A phenylalanine on a loop near the end of the chain marks this binding site on bacterial deoxyuridine 5'-triphosphate nucleotidohydrolase, the enzyme that breaks down dUTP. The site also includes a short helix, several strands and other loops.

The target sequence is: MSDVPSIKVPVQLEEGATLPQYQTAGAAGMDVTCTHDVVLQPGERASVGTGLRVMIPEGYEIQVRPRSGLAIRHGITMVNSPGTIDSDFRGEIKILMINLGSDVVTLSKGERIAQFVLAPVVRAELVITDALDETERGTGGFGSTGK

The starting design, a 67-residue minibinder, is: RDRSFDVEEFPDGDAVARFYWRDGDQRVLLETYFDKDEDFLASKTYVLRDGEYVLQNAYRLAAFREH

Modelled complex:
């Protein structure tokens, strides 16, 4: 029995799609596969179909994370990394991928192309104010507190 | 020249893949970190400005240790 809570996520599978599964009890995410062979020329972008449509519960998102194998061996990455699938999206989940290597790469049907992680989201209620508390970071951006 | 990638492996088994490409007038660097089990740890996106890549966005999991 896992102590980690689980949430039901309804899924529709298109022909050729595989239901994602956690590979180990401790895995944070599930591997997702492509439904068709896809050829990526050097520099080419492609929207790679997964055959998955999901009903993510309100209050959650699915993060789409890259897998190391495609990145390390072939120079293929996701254009938005990590990506987000909102709870009200019902379309086929597609992974926007780009070949930044020098060789033509074929993603074979059934190849793992990304990882899905179900994560809670918190909605902000923004409150307008005339003043903000000071911090060491202050008005600095990235790396401003790199003490 | 317009696009490339390289990989650096660290002694602890973590690795980073670095992706370089041109997006319009901007040159972009994406670093994606993975642990020894090939699981995602972090991503950092940079844009080239005045000869230096300047960090634009970073997303890090709690397990990520800076290298």
């Amino acid at each position: 029995m896992s102590d980690v809570p689980s949430i039901k996520v309804p899924v529709q599978l298109e022909e050729g799609a595989t239901l994602p599964q956690y590979q180990t009890a401790g895995a944070a995410g599930m591997d997702v596969t492509c439904t068709h062979d896809v050829v990526l020329q050097p520099g080419e972008r492609a929207s790679v179909g997964t055959g998955l449509r999901v009903m993510i519960p309100e209050g959650y998102e699915i993060q789409v994370r890259p897998r190391s194998g495609l990145a390390i061996r072939h120079g293929i990455t996701m254009v938005n990394s990590p990506g987000t699938i909102d709870s009200d999206f019902r379309g086929e989940i597609k992974i926007l991928m780009i070949n930044l290597g020098s060789d033509v790469v074929t993603l074979s049907k059934g190849e793992r192309i990304a990882q899905f992680v179900l994560a809670p989201v918190v909605r902000a209620e923004l409150v307008i104010t005339d003043a903000l508390d000071e911090t060491e970071r202050g008005t600095g951006g990235f790396g401003s507190t790199g003490k | 020249r317009d696009r490339s990638f390289d990989v650096e492996e660290f002694p602890d088994g973590d690795a980073v893949a670095r992706f370089y490409w041109r997006d319009g007038d901007q040159r972009v660097l994406l670093e994606t970190y993975f642990d020894k089990d090939e699981d995602f740890l972090a991503s950092k996106t940079y844009v080239l400005r005045d000869g230096e890549y300047v960090l634009q966005n970073a997303y890090r999991l709690a397990a990520f240790r800076e290298h």

All structures and binding changes here come from computer prediction, not from the lab. Each round mutates the binder and compares it with the parent, the best design so far.

Problem 1. The binder's A15, on strand 2, only grazes the target's helix residue I72. What does A to W at position 15 do?

Solution. The variant matches the parent in silico and is set aside. The tryptophan rests on the target's S68 and I72, and the binder's T32 gains contact with P66 while its F34 loses R67. These changes may cancel out.

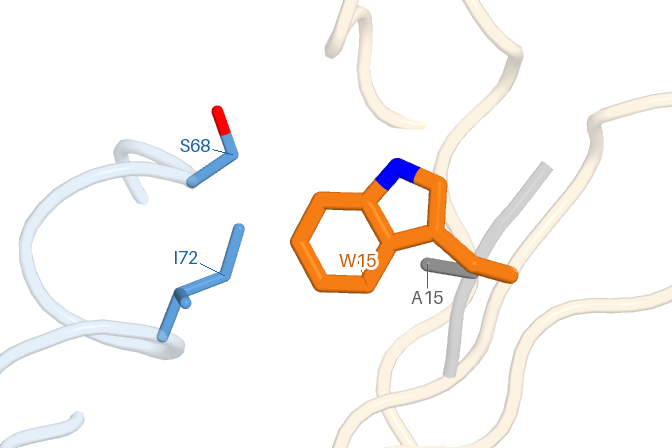
A to W at position 15 beside target S68 and I72, with the old side chain gray, the new one orange and target residues blue. Dashes in these pictures mark polar contacts in a single prediction; the text follows the consensus of the predictions, so the two can differ.

Problem 2. On strand 2, the binder's F19 covers target A71, G75, I76, T77 and L100. On strand 4, its S43 hydrogen-bonds to the backbone of target S81. What follows from F to L at position 19 with S to A at position 43?

Solution. The pair underperforms badly in silico, with no reliable binding pose. Leucine offers less surface and alanine has no hydroxyl, so either mutation could be responsible.

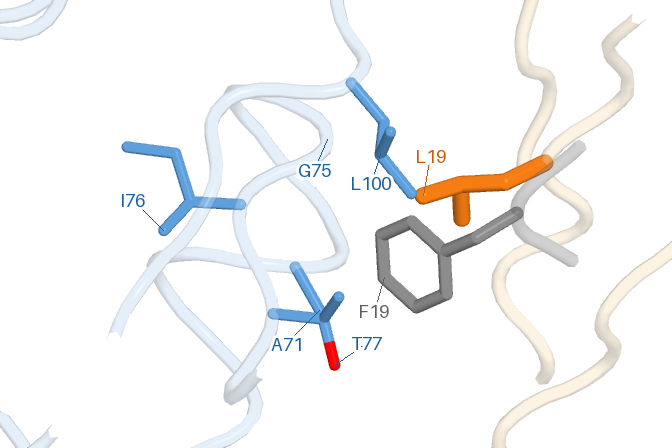
F to L at position 19, with target A71, G75, I76, T77 and L100.

Problem 3. The binder's W21, also on strand 2, lies against target L100. How does W to F at position 21 fare alongside F to L at position 19?

Solution. This variant underperforms in silico, and its placement is uncertain. Both side chains shrink, plausibly loosening their hold on the target's L100, but their effects cannot be separated.

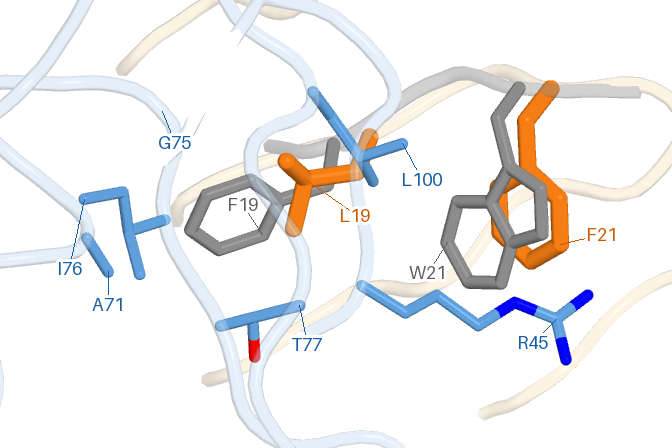
F to L at position 19 and W to F at position 21, near target R45, A71, G75, I76, T77 and L100.

Problem 4. The binder's F5, on strand 1, contacts target H74, G75 and G101. What about F to Y at position 5?

Solution. It ties with the parent in silico and is not kept. The ring holds the same contacts, and the added hydroxyl finds no evident partner.

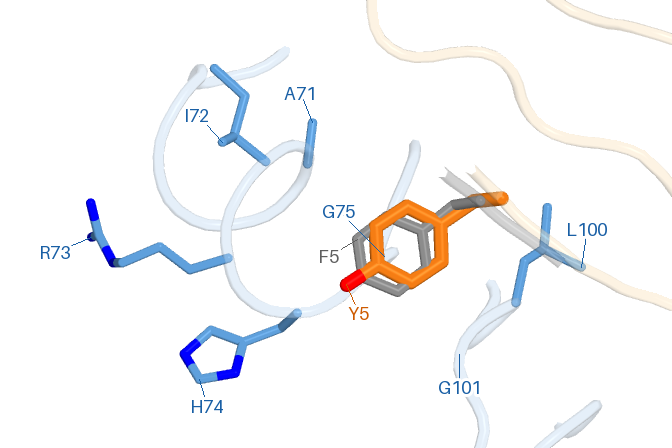
F to Y at position 5, near target H74, G75 and G101.

Problem 5. What happens with F to S at position 19 alone, replacing the ring that spans the target patch around G75?

Solution. The serine variant underperforms in silico, and no pose can be trusted. A small polar side chain probably leaves this largely nonpolar patch uncovered.

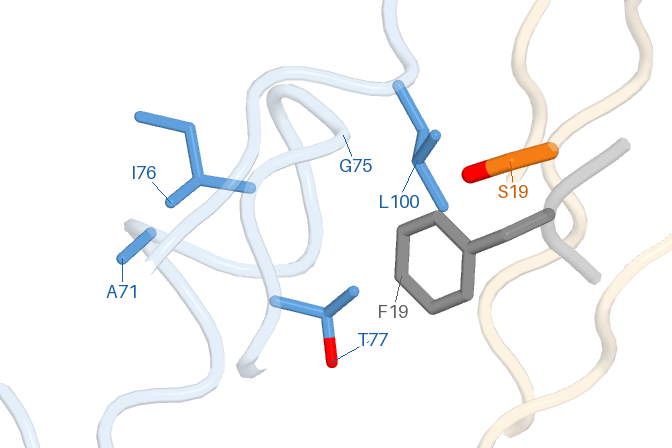
F to S at position 19, with target A71, G75, I76, T77 and L100.

Problem 6. The binder's loop residue F40 leans on target R65 and P66. What comes of F to D at position 40 together with F to W at position 19, over the G75 patch?

Solution. The design underperforms by a wide margin in silico and has no dependable pose. Tryptophan may crowd the patch, while aspartate, though opposite in charge to the target's R65, gives up a nonpolar face. Neither is tested alone here.

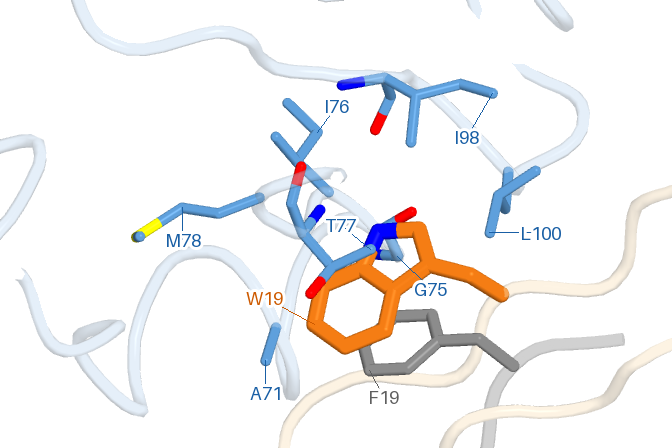
F to W at position 19, laid onto the parent's pose, near target A71, G75, I76, T77 and L100.

Problem 7. The binder's S4, on strand 1, just brushes target L100. What is the effect of S to I at position 4?

Solution. In silico, isoleucine underperforms and leaves the pose unresolved. So slight an original contact does not explain the loss.

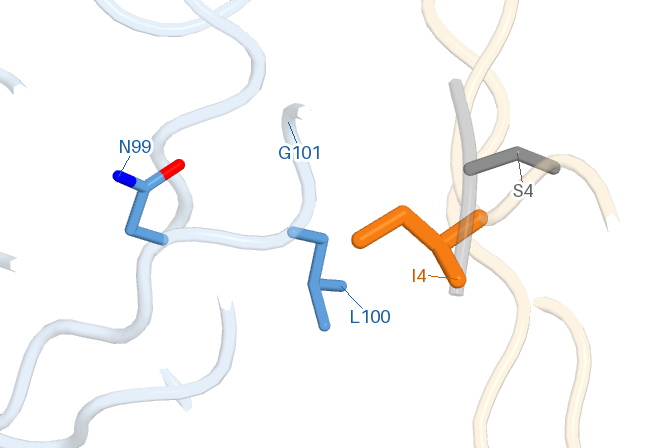
S to I at position 4, near target N99, L100 and G101.

Problem 8. On strand 5, the binder's Q56 hardly reaches target F142. How does Q to Y at position 56 compare?

Solution. It runs level with the parent in silico, so the parent stays. The tyrosine does meet F142, but a contact with this outlying loop apparently adds little.

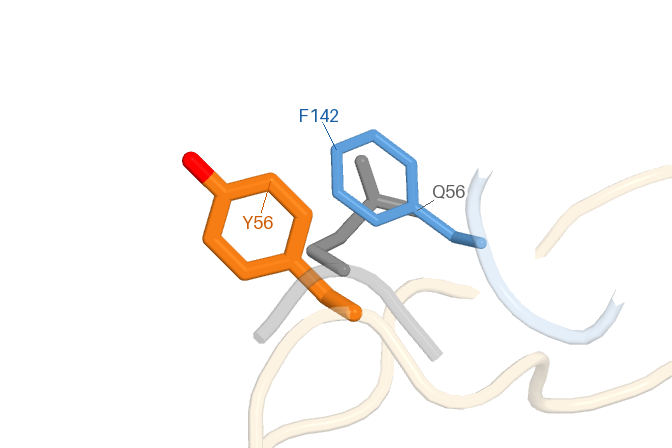
Q to Y at position 56, with target F142.

Problem 9. The binder's loop residue L61 rests against target R65. What does L to I at position 61 change?

Solution. Performance in silico is about the same, and the mutation is dropped. Isoleucine nearly loses R65, perhaps offset by new contacts from the binder's F40 to target P82 and its A58 to target F142.

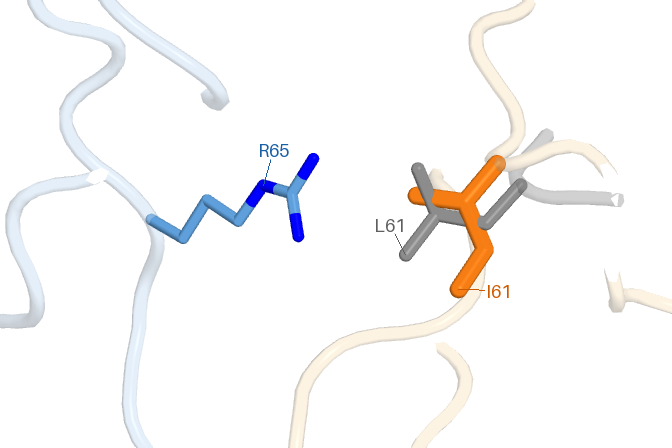
L to I at position 61, with target R65.

Problem 10. What does F to N at position 19 do in place of the ring on the target's G75 patch?

Solution. Asparagine underperforms in silico, without a settled pose. Like serine, it is probably too small and polar to stand in for the ring.

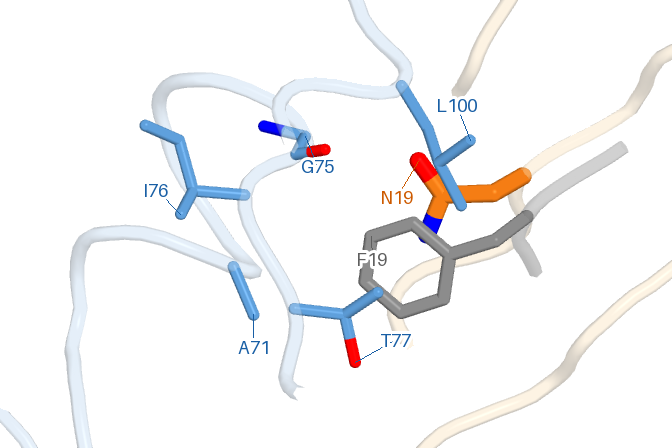
F to N at position 19, with target A71, G75, I76, T77 and L100.

Problem 11. The binder's R3, in a loop, touches target P42, G43 and L100. What results from R to W at position 3?

Solution. The variant outperforms the parent in silico and replaces it. Tryptophan keeps those contacts and adds a hydrogen bond to the backbone of target G101, while the binder's E38 gains a salt bridge with target R73. A rigid ring with a hydrogen-bond donor likely suits this uncharged surface better than a flexible, charged chain.

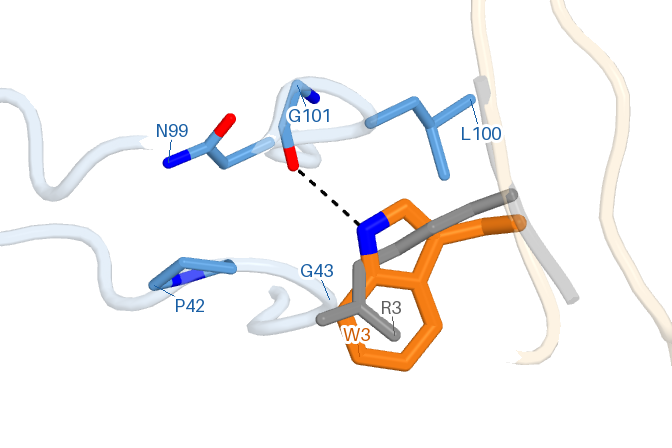
R to W at position 3, with target P42, G43, N99, L100 and G101.

Problem 12. The binder's F34, on strand 3, lies along target P66, R67, S68, A71 and I72, and its F5 meets H74, G75 and G101. How do F to W at position 5 and F to I at position 34 fare together?

Solution. They underperform heavily in silico, with no credible pose. Isoleucine may be too short to span the start of the target helix, although this pair alone cannot assign blame.

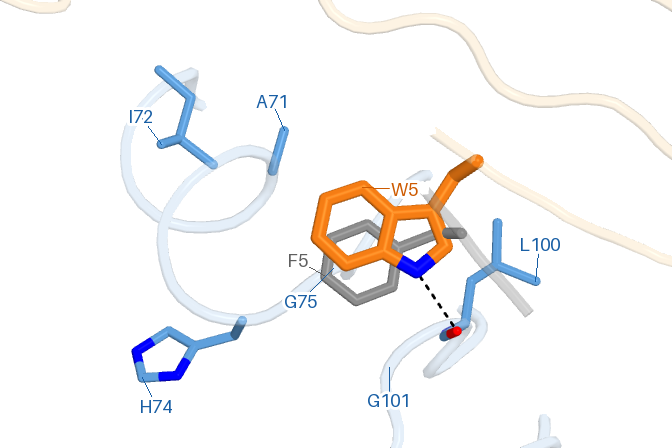
F to W at position 5, near target H74, G75 and G101.

Problem 13. The binder's loop residue A62 has no lasting contact with the target. What about A to P at position 62?

Solution. The two are on a par in silico, and the parent stands. Proline also stays clear of the target, which probably explains the tie.

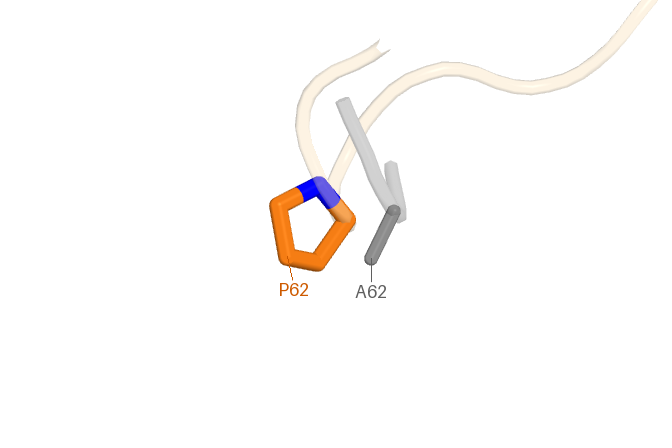
A to P at position 62, with no target residue close enough to draw.

Problem 14. What does F to W at position 5 do by itself, where the old ring meets target H74, G75 and G101?

Solution. It draws even in silico and is not adopted. Tryptophan retains those contacts and hydrogen-bonds to the backbone of target A71. The binder's L30 gains target S81, but its E38 loses a backbone hydrogen bond to S68. This tolerance points to position 34 as the likelier cause of the loss in round 12.

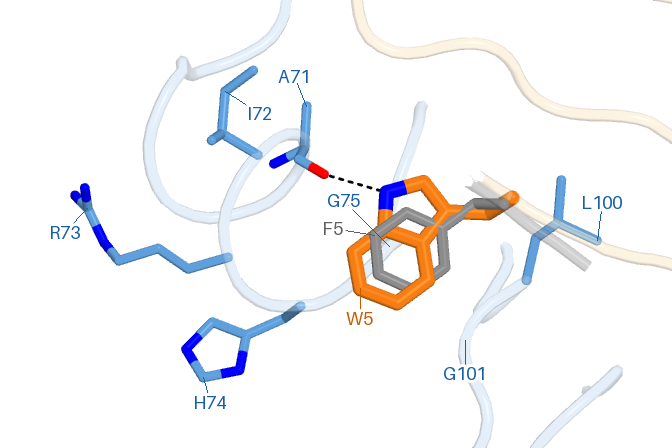
F to W at position 5, near target A71, H74, G75 and G101.

Problem 15. With W3 in the parent, the binder's F19 still covers the G75 patch. How does F to N at position 19 fare now?

Solution. Once more it underperforms in silico. This time there is a pose: asparagine hydrogen-bonds to the backbone of target G75 and touches T77 and L100, but loses A71 and I76. The bond apparently cannot repay the lost packing.

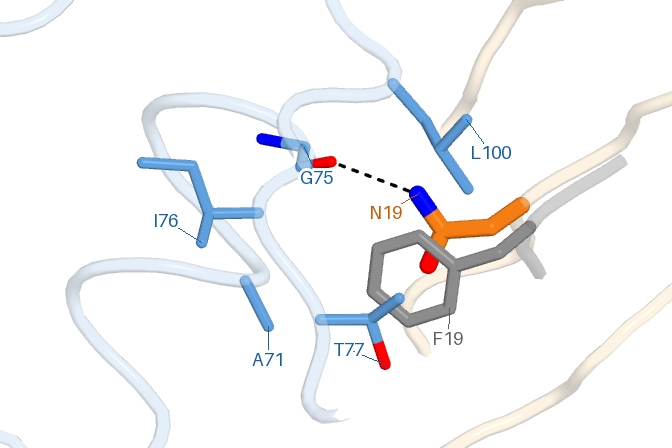
F to N at position 19 in the W3 parent, with target A71, G75, I76, T77 and L100.

Problem 16. On strand 3, the binder's T32 makes only glancing contact with target P66. What is the effect of T to L at position 32?

Solution. Leucine outperforms threonine in silico, making this the new parent. It settles against P66, and its longer nonpolar side chain probably fills a gap beside the proline ring.

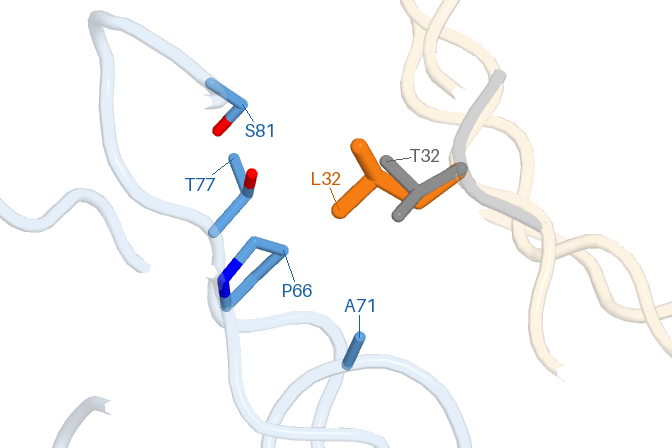
T to L at position 32, with target P66, A71, T77 and S81.

Problem 17. The binder's F5 contacts target H74, G75 and G101, and its A15 grazes I72. What follows from F to W at position 5 with A to K at position 15?

Solution. The pair outperforms the parent in silico and is carried forward. W5 extends its contacts to target R73, and K15 lies against I72, though close to R73's like charge. The binder's E38 gains target I72, while its F34 loses P66 and R67. Broader coverage of the helix may help, but neither mutation can take the credit: W5 alone and a tryptophan at position 15 each made little difference in earlier parents.

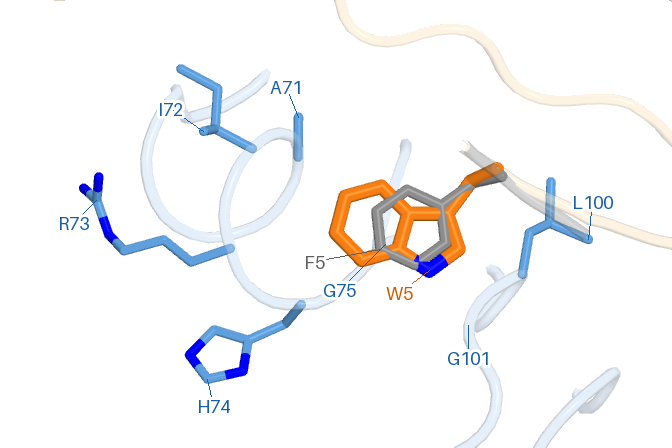
F to W at position 5, near target R73, H74, G75 and G101.

This variant is the overall best. Carrying W3, W5, K15 and L32, it far outperforms the starting design in silico, and its predicted interface is confident.

The final sequence is: RDWSWDVEEFPDGDKVARFYWRDGDQRVLLELYFDKDEDFLASKTYVLRDGEYVLQNAYRLAAFREH

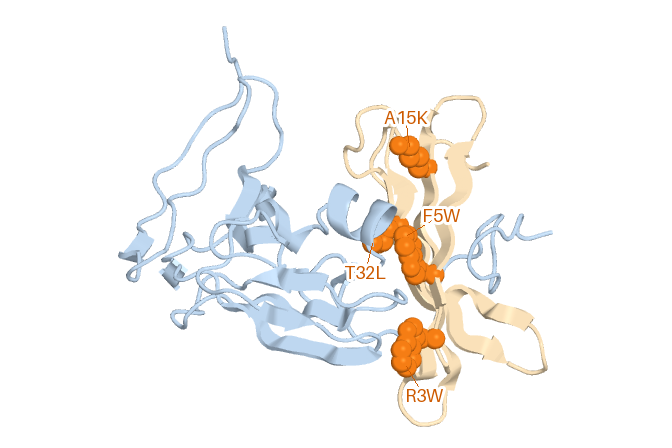
The final complex, with the target pale blue, the binder pale orange and side chains that differ from the start as orange spheres.

The predictions favor broad aromatic and nonpolar coverage of the target from P66 through T77, and around L100. At binder position 19, they favor phenylalanine over the G75 patch. At position 3, they favor tryptophan, which lies on target P42, G43 and L100 and bonds to the G101 backbone. Leucine at position 32 suits target P66. Position 5 accepts phenylalanine, tyrosine or tryptophan, and lysine at position 15 is supported only together with W5.

The binder's W21, F34, F40 and S43 seem worth keeping, though each was changed only within a pair. Polar contacts complete the modelled interface, joining binder E38 to target R73, S43 to S81 and Y59 to Q63. The predictions argue against small polar residues at position 19 and isoleucine at position 4, and show little gain from the mutations tried at positions 56, 61 and 62.